# Reshaping an antibody interface with ferredoxin

The target is ferredoxin from Sporocytophaga: MVNQDELIEILSACSVVCKKCAAACLMENNFEKYSICARLNLDCAGITNITGELSVRGSAVLYKQLEVCIEICRLCAEECENHPEIPLCKSCAEICYRCQRDCESYNHQHSI

The starting antibody Fv, numbered sequentially along each chain: VH: EVQLVESGGGLIQPGGSLRLSCAASGLTLREYMMHWVRQAPGKGLEWVSVLFKRKMTSYADSVKGRFTISRNNSKNTLYLQMNSLRAEDTAIYYCARALNFYLDSWGQGTLVTVSS VL: DIQMTQSPSSVSASVGDRVTITCRASQGIRNFLAWYQQKPGKAPQLLIYAASNLQSGVPPRFSGSGSGTDFTLTITSLQPEDFASYYCQQSFFQPTGTFGGGTKVEIK

The predicted pose of the binder on its target:
């Protein structure tokens, strides 16, 4: 089970790590190799941030947003795995998978 | 319907190398985190390694630098390359599929014996 | 480094007995704990996930409880097929494979 405070905590932690990972990807000299990772990390950072805000205020659209959040966390984690040479990508993949799990659990508890 | 079948175990001398295979059916390995877990004779379970859905890997300190986990997607087969084997590596080696970080499917195991 | 301490290491019991096994994490792991059952000569099988959820096909005489650092597996009416070894595992920290030392449930 995941309560609201636990959900907000993981969303915030994931957003921060995604921002750091995006910055690390953008600082690499090989832009073509890292551009998709950077973009997915920026998307995930933004989406996890807004999802946390919606959770705090009990938004009517929270559960639809959680579906989007689950998807972007998965995509970001999978892409980060492709860049083991960047240590922040390993941390980012791990937190994004945990965020995905917690969002799925929270959404399941409150759907249907 | 999910089946994981390990193979490649056997008797090997210390310092030797061995490659374990885990053939999967009823699941696509690339979609899941896959683990190796070992159990020395008469002892408990010891986590060995994980391969995430793509290239990311992690290893127990006791095997780091000696063991390599990998996957062949076209054969749907997971591997554990074990180098510089030691007597304390003697164990039954299990492969396992993780679902939400929990090992919900296990193979039958393959025995590796490292002795002179 | 997280340590999982499991007790007792073994227990002798009769069919019909209530058996309780405990698992303690060295740091808080919320509810990210699994229980596995391993029958003699067989591979382990997932019994309980997320501390209290029974895996599909697990009989209702099994239950799990706890959160944070202290967790319990209970068998309310021990059956002949329940004589096995039981392991807890945390899935909160990396590496996500830290197991407890195991508890062997034996016929009295």
């Amino acid at each position: 089970m995941v309560n609201q405070d636990e959900l907000i905590e993981i969303l915030s932690a994931c957003s921060v790590v995604c921002k750091k990972c995006a910055a690390a990807c953008l600082m690499e000299n090989n832009f073509e190799k890292y551009s998709i990772c950077a973009r997915l990390n920026l998307d995930c950072a933004g989406i996890t941030n807004i999802t946390g805000e919606l959770s705090v205020r009990g938004s009517a659209v929270l559960y639809k947003q959680l579906e989007v959040c689950i998807e972007i966390c998965r995509l970001c984690a999978e892409e980060c795995e492709n860049h083991p040479e960047i240590p922040l990508c390993k941390s980012c993949a791990e937190i994004c998978y945990r965020c995905q799990r917690d969002c799925e659990s929270y959404n399941h508890q409150h759907s249907i | 319907e999910v089946q994981l079948v390990e193979s490649g175990g056997g008797l090997i001398q210390p310092g030797g190398s061995l490659r374990l295979s885990c053939a999967a059916s009823g699941l696509t390995l690339r979609e899941y985190m896959m683990h190796w877990v070992r159990q020395a004779p008469g002892k408990g379970l010891e986590w060995v390694s994980v391969l995430f859905k793509r290239k990311m890997t992690s290893y127990a300190d006791s095997v780091k630098g000696r063991f390599t986990i990998s996957r062949n997607n076209s054969k749907n087969t997971l591997y554990l390359q074990m180098n510089s084997l030691r007597a304390e590596d003697t164990a039954i080696y299990y492969c396992a599929r993780a679902l939400n970080f929990y090992l919900d499917s296990w193979g039958q195991g393959t025995l590796v014996t490292v002795s002179s | 480094d997280i340590q999982m301490t499991q007790s007792p290491s073994s227990v002798s019991a009769s069919v019909g007995d209530r058996v309780t096994i405990t698992c303690r994490a060295s740091q808080g792991i919320r509810n990210f704990l699994a229980w596995y059952q391993q029958k003699p000569g067989k591979a382990p099988q997932l019994l309980i996930y997320a501390a209290s959820n029974l895996q599909s096909g697990v009989p209702p005489r099994f239950s799990g409880s706890g959160s944070g650092t202290d967790f319990t597996l209970t068998i309310t009416s021990l059956q002949p097929e329940d004589f096995a070894s039981y392991y807890c595992q945390q899935s909160f920290f990396q590496p996500t494979g830290t197991f407890g030392g195991g508890t062997k449930v034996e016929i009295k």

All structures and outcomes here are computed predictions, and none has been tested by experiment.

## The light-chain loops and their neighbors

The first mutant is light N31D + F32Y + Q94I. Light N31 grazes target M1, F32 rests against target R101, and Q94 against target E94. It scores above the start and becomes the working design. Light D31 hydrogen-bonds to the M1 backbone, Y32 adds a bond to target D102, and I94 lies against target R98. These gains may offset two lost contacts with R98, though no single replacement can be credited.

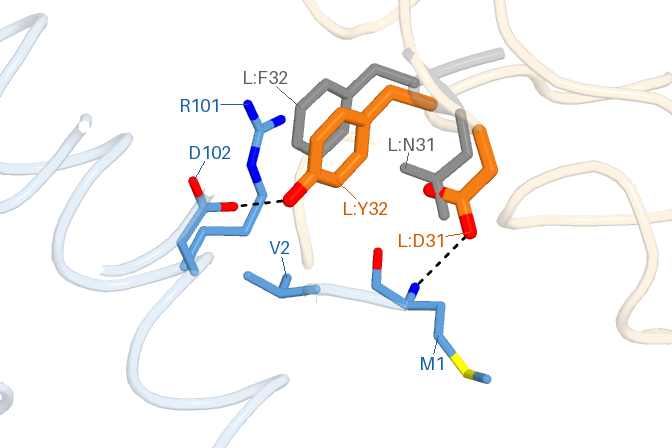
Light F32Y and N31D near target M1, R101 and D102, with old side chains gray, new ones orange and target residues blue. The close-ups each come from a single predicted structure, whose polar contacts are dashed; the description keeps to bonds found in a majority of the models.

Next comes heavy F52P + light R30Q + D31R + Y32F. Heavy F52 covers target E81 and Y97, light R30 forms salt bridges with target E6 and D102, and light D31 and Y32 hold their new hydrogen bonds. The mutant scores far below the working design. It cannot be placed reliably on the target, so its contacts are unknown. Losing both an aromatic surface and the salt bridges is a plausible cause.

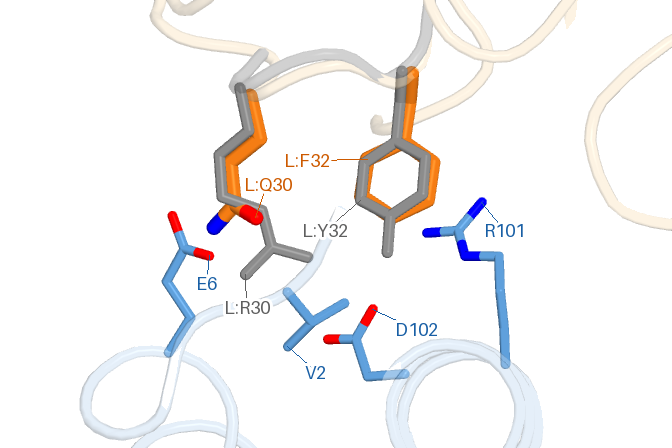
Light Y32F and R30Q, overlaid on the earlier pose, near target E6, R101 and D102.

Heavy F101Y + light R30E alters a ring touching target Y97 and R101, along with the arginine bridging E6 and D102. This pair also scores far below the working design. Heavy Y101 keeps R101 and bonds to the Y97 backbone, but light E30 sets a negative charge beside two target acids. Repulsion in place of attraction is the likelier problem.

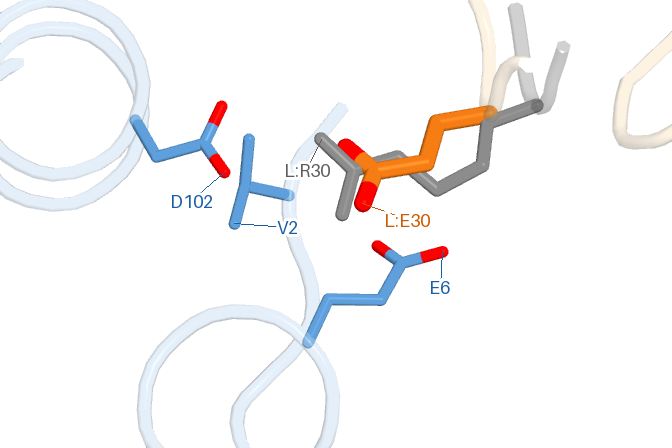
Light R30E beside target V2, E6 and D102.

## The helical face from E78 to R101

In heavy M33H + R54K + light F93L + P95S, the original heavy M33 touches target Y97 and heavy R54 forms a salt bridge with target E78. Light F93 has no steady contact, and P95 only brushes target E94. The mutant scores above the working design and takes its place. Heavy H33 stays on Y97, while K54 loses the salt bridge but keeps a backbone bond to target E81. Light L93 skims the target, and S95 bonds to E94 through both backbone and side chain. Proline can donate neither bond, making serine a plausible contributor.

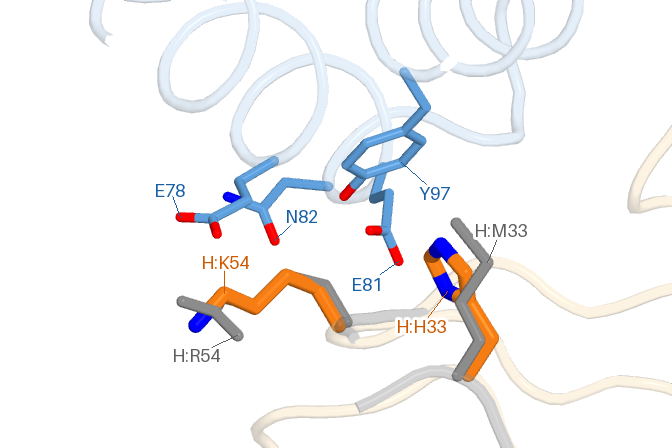
Heavy R54K and M33H with target E78, E81, N82 and Y97.

Heavy F101L + light Y32S + L93I + S95L follows. Heavy F101 now spans target Y97, R98 and R101, and light Y32 contacts R98, R101 and D102. Light L93 skims E94 and R98, while S95 bonds to E94. The result scores far below the working design. Heavy L101 and light S32 reach only R101, light I93 grazes E94, and L95 touches K90 and E94 without hydrogen bonds. Removing two rings probably leaves the target's arginines poorly covered.

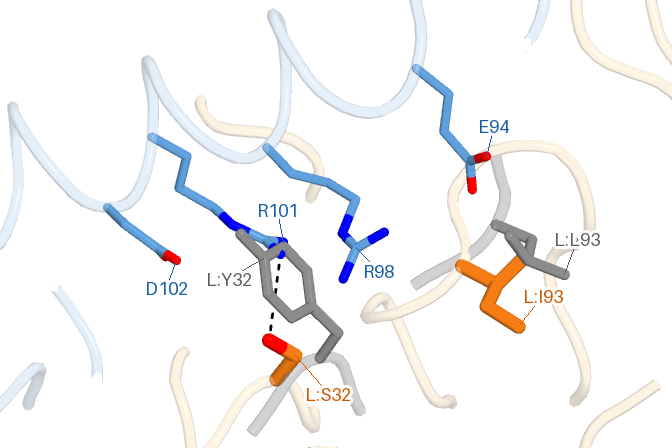
Light Y32S and L93I near target E94, R98, R101 and D102.

The next mutant is heavy K54R + Y102H + light D31N + T96S. Heavy K54 lies along target E78 and E81, heavy Y102 hydrogen-bonds to target R101, and light D31 now has a salt bridge with R101. Light T96 has no lasting contact. It scores below the working design. Heavy R54 does not regain its E78 bridge, heavy H102 and light S96 make no steady contact, and light N31 merely grazes M1. Depriving R101 of two polar partners may explain the drop.

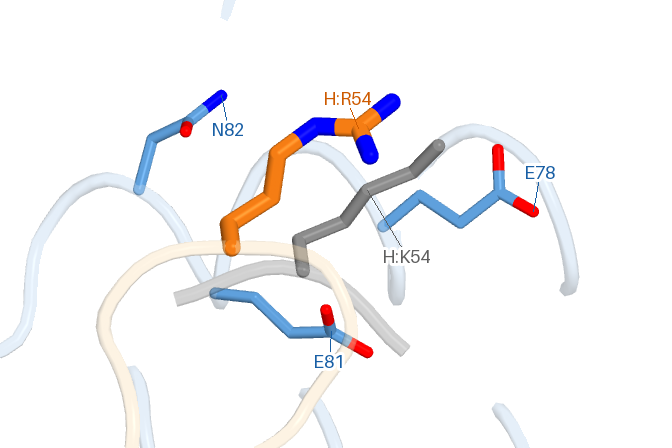
Heavy K54R beside target E78, E81 and N82.

Light R30E + Y32V + F92I + S95R changes four contacts: R30 with target E6 and D102, Y32 with R98, R101 and D102, F92 with R98, and S95 with E94. This set scores far below the working design. Light E30 and R95 gain salt bridges to R101 and E94 respectively, but E30 again faces two acids. Light V32 keeps only R101, and I92 loses the backbone bond to R98. The new bridges apparently cannot make up for repulsion and lost rings.

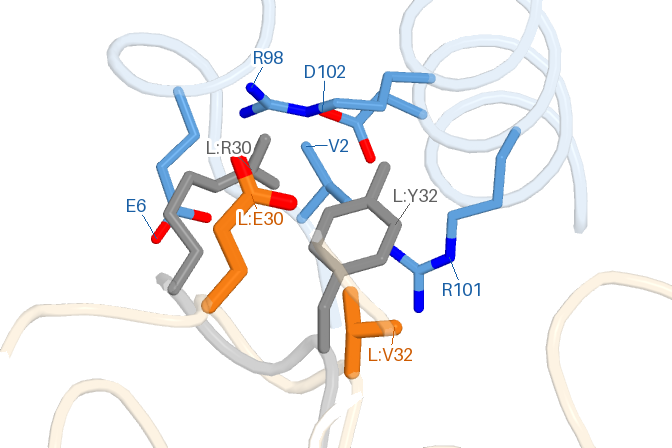
Light R30E and Y32V near target E6, R98, R101 and D102.

With heavy H33Y + S58D, the residues replaced are a histidine against target Y97 and a serine just within reach of target K90. The pair scores below the working design. Heavy Y33 stays on Y97 and D58 gains a salt bridge to K90, yet heavy K53 loses packing against E78 and light S95 loses its backbone bond to E94. A local gain may be disturbing the fit elsewhere.

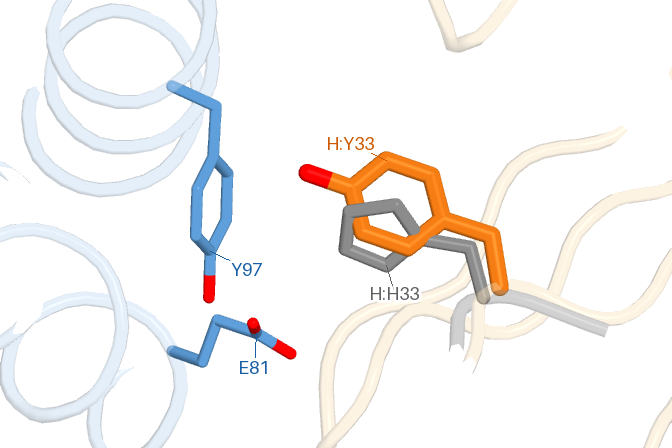
Heavy H33Y with target E81 and Y97.

Light F92W + I94E replaces a ring against target R98 and an isoleucine that now touches target Y97. It scores level with the working design, which is retained. Light W92 preserves the R98 contacts, and light E94 gives up Y97 but keeps the backbone bond to target E94. Backbone bonds need no particular side chain, which may explain the tolerance.

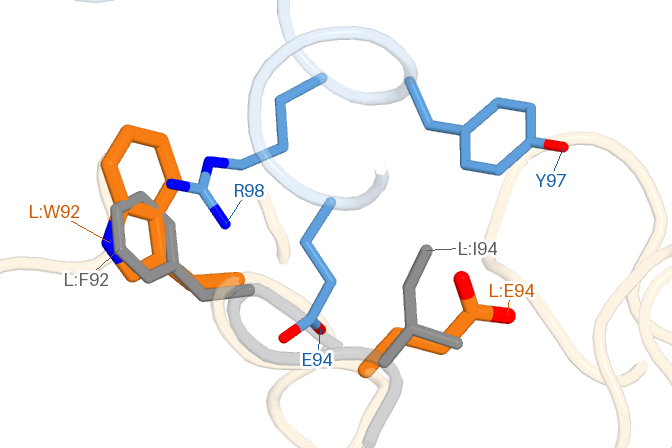
Light F92W and I94E near target E94, Y97 and R98.

## The basic patch at R98 and R101 and the CDR-H2 edge

Light Y32K + I94V exchanges the ring lying on target R98 and R101 and shortens the side chain touching Y97. The mutant scores below the working design. Light V94 keeps the backbone bond to target E94, while K32 loses R98 and D102 and brings a positive charge close to R101. An aromatic face probably suits these arginines better than another cation.

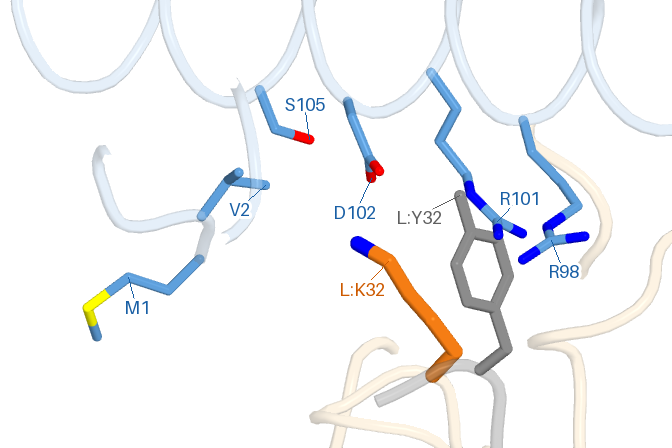
Light Y32K among target residues including R98, R101 and D102.

Heavy K54Y + Y102E + light F92Y changes residues that contact target E78 and E81, R101, and R98, respectively. Together they score below the working design. Heavy Y54 keeps the lysine's contacts, heavy E102 forms a salt bridge with R101, and light Y92 stays on R98, its side chain now supplying the hydrogen bond. Those contacts look reasonable, so the cost may lie in packing lost elsewhere, against target E94, Y97 and R98.

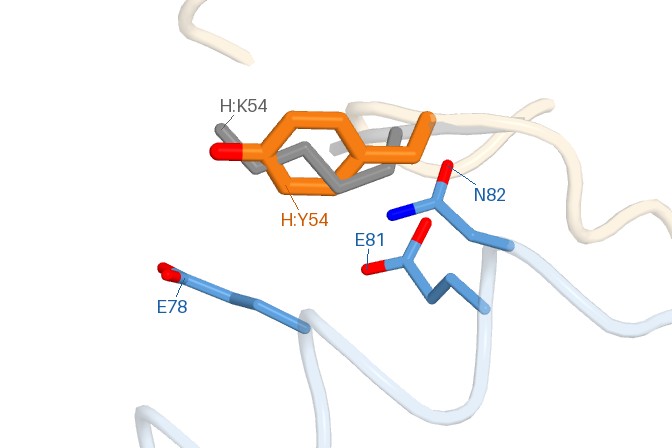
Heavy K54Y beside target E78, E81 and N82.

In heavy K54H + K55E + N100R + light I94R, the outgoing heavy K54 lies on target E78 and E81, and K55 skims E81 and N82. Heavy N100 grazes target E104, and light I94 touches Y97. The mutant scores far below the working design, and no dependable binding geometry emerges. Charge mismatch is one possibility, since an acid enters the loop facing E78 and E81 while arginines arrive near the target's basic patch.

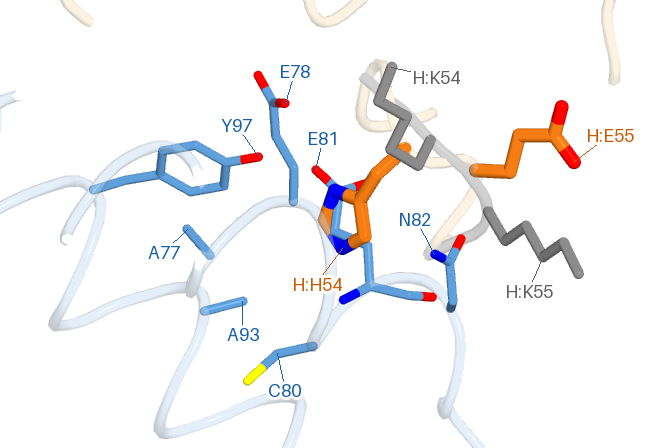
Heavy K54H and K55E, overlaid on the earlier pose, near target E78, E81 and N82.

Light A50P + F92E replaces an alanine at the fringe of target R101 and the ring against R98. It scores below the working design. Light P50 has no steady contact, while E92 forms salt bridges with both arginines. However, the ring's packing is gone, as is the heavy Y102 bond to R101. Exposed salt bridges compete with water and may be worth less than what they displace.

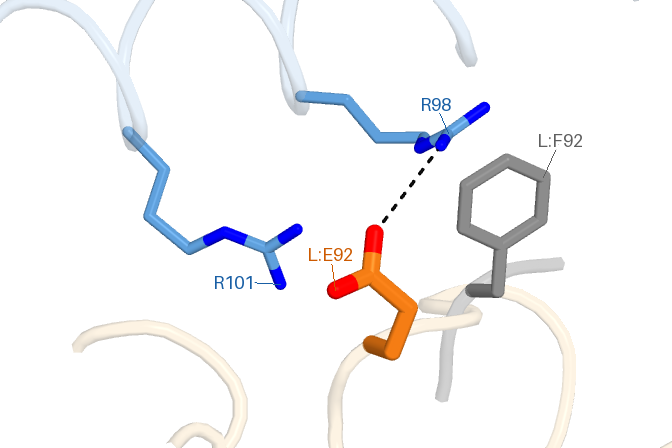
Light F92E with target R98 and R101.

Next is heavy S58L + Y102F + light R30H + F92Y. Heavy S58 brushes target K90, heavy Y102 bonds to R101, light R30 bridges E6 and D102, and light F92 rests on R98. The combination scores below the working design. Heavy L58 makes only glancing contact, and light Y92 preserves the R98 contacts. Heavy F102 lacks the hydroxyl for R101, and light H30 trades both salt bridges for a hydrogen bond to target E9. These polar losses are the likely cost.

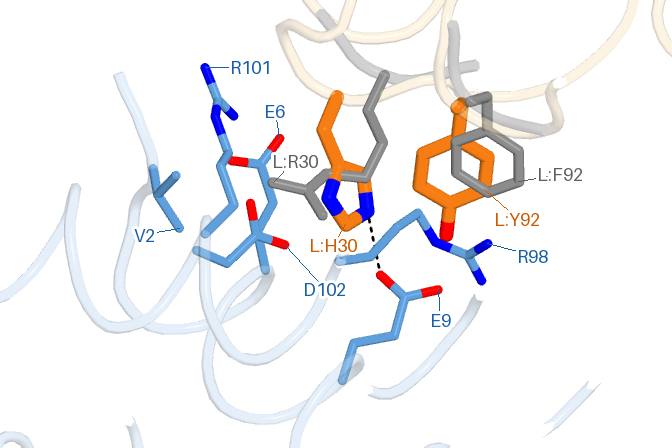
Light R30H and F92Y near target E6, E9, R98 and D102.

## The rim around R101

Heavy F101L + Y102P + light D31G alters three partners of target R101, which supply packing, a hydrogen bond and a salt bridge, respectively. The mutant scores below the working design. None of the new residues holds a steady contact, suggesting that these smaller side chains leave R101 short of support.

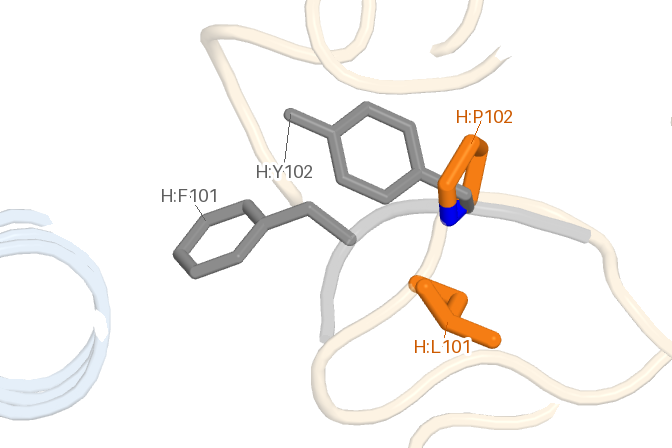
Heavy F101L and Y102P, with the old binder overlaid on the new pose and no target residue close enough to draw.

Heavy K54H + Y102E + light D31Q replaces the lysine along target E78 and E81 and two polar partners of R101. This trio scores below the working design. Heavy H54 keeps the lysine's contacts and E102 bridges to R101, while light Q31 loses its R101 bridge but bonds to target M1 and S105. Moving the acid between chains may be a poor exchange, though contacts lost by heavy F52 and K53 could also matter.

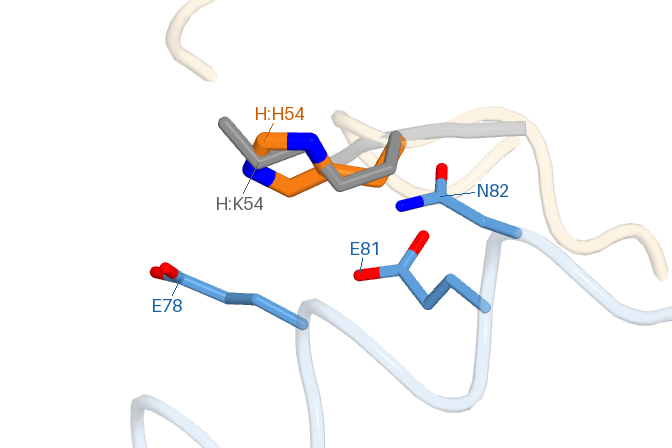
Heavy K54H beside target E78, E81 and N82.

Heavy A98M + light Y32F changes an alanine with no steady target contact and the tyrosine that covers target R98 and R101 and bonds to D102. The pair scores above the working design and replaces it. Light F32 still covers both arginines without the tyrosine's hydrogen bonds, so the ring appears to matter more than the hydroxyl. Heavy M98 makes no steady contact either, but heavy K55 and M56 gain backbone bonds to E81. Similar bonds appear in lower-scoring mutants, so the contacts do not fully explain the gain.

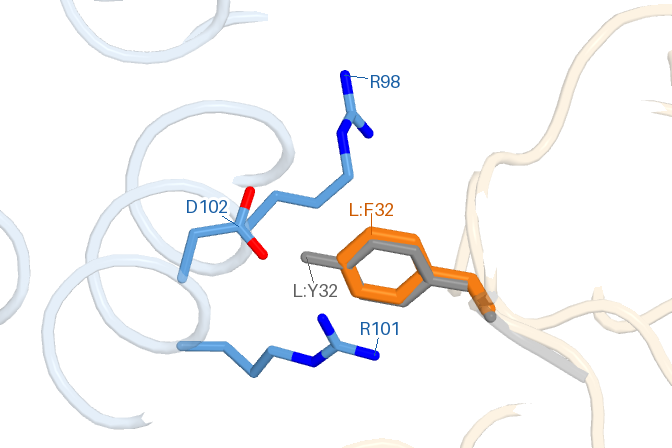
Light Y32F with target R98, R101 and D102.

## The whole interface

This last mutant is the best overall and scores far above the start, with a confidently predicted interface. It carries heavy M33H + R54K + A98M and light N31D + F93L + Q94I + P95S, while light position 32 is back to phenylalanine.

The final sequence: VH: EVQLVESGGGLIQPGGSLRLSCAASGLTLREYHMHWVRQAPGKGLEWVSVLFKKKMTSYADSVKGRFTISRNNSKNTLYLQMNSLRAEDTAIYYCARMLNFYLDSWGQGTLVTVSS VL: DIQMTQSPSSVSASVGDRVTITCRASQGIRDFLAWYQQKPGKAPQLLIYAASNLQSGVPPRFSGSGSGTDFTLTITSLQPEDFASYYCQQSFLISTGTFGGGTKVEIK

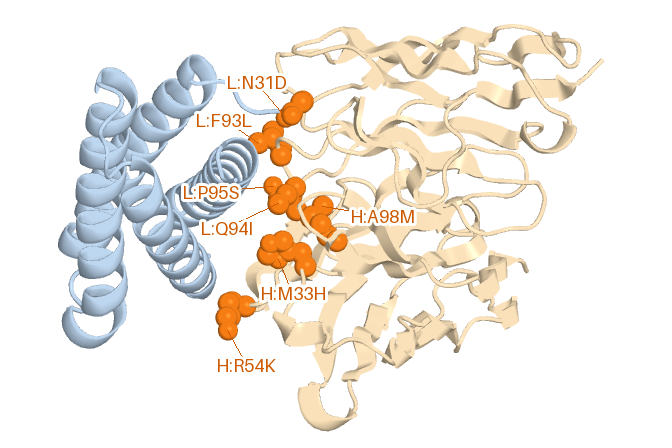
The final complex, with the target pale blue, the binder pale orange and side chains that differ from the start as orange spheres.

For this target, the predictions favor aromatic cover over Y97, R98 and R101, supplied by heavy H33, F52 and F101 and light F32 and F92. Polar partners surround that center. Light D31 and heavy Y102 engage target R101, light R30 offers positive charge to target E6 and D102, and heavy K53 does the same for target E78. Backbone bonds from heavy positions 54 to 57 reach target E81 and K90, while the small hydroxyl side chain of light S95 suits target E94.

The predictions disfavor an acid at light 30, a positive charge at light 32, and non-aromatic replacements at heavy 52 and 101 or light 32 and 92. They also caution against adding salt bridges at the expense of existing packing. Because every mutant combines several replacements, these preferences remain inferences from recurring patterns.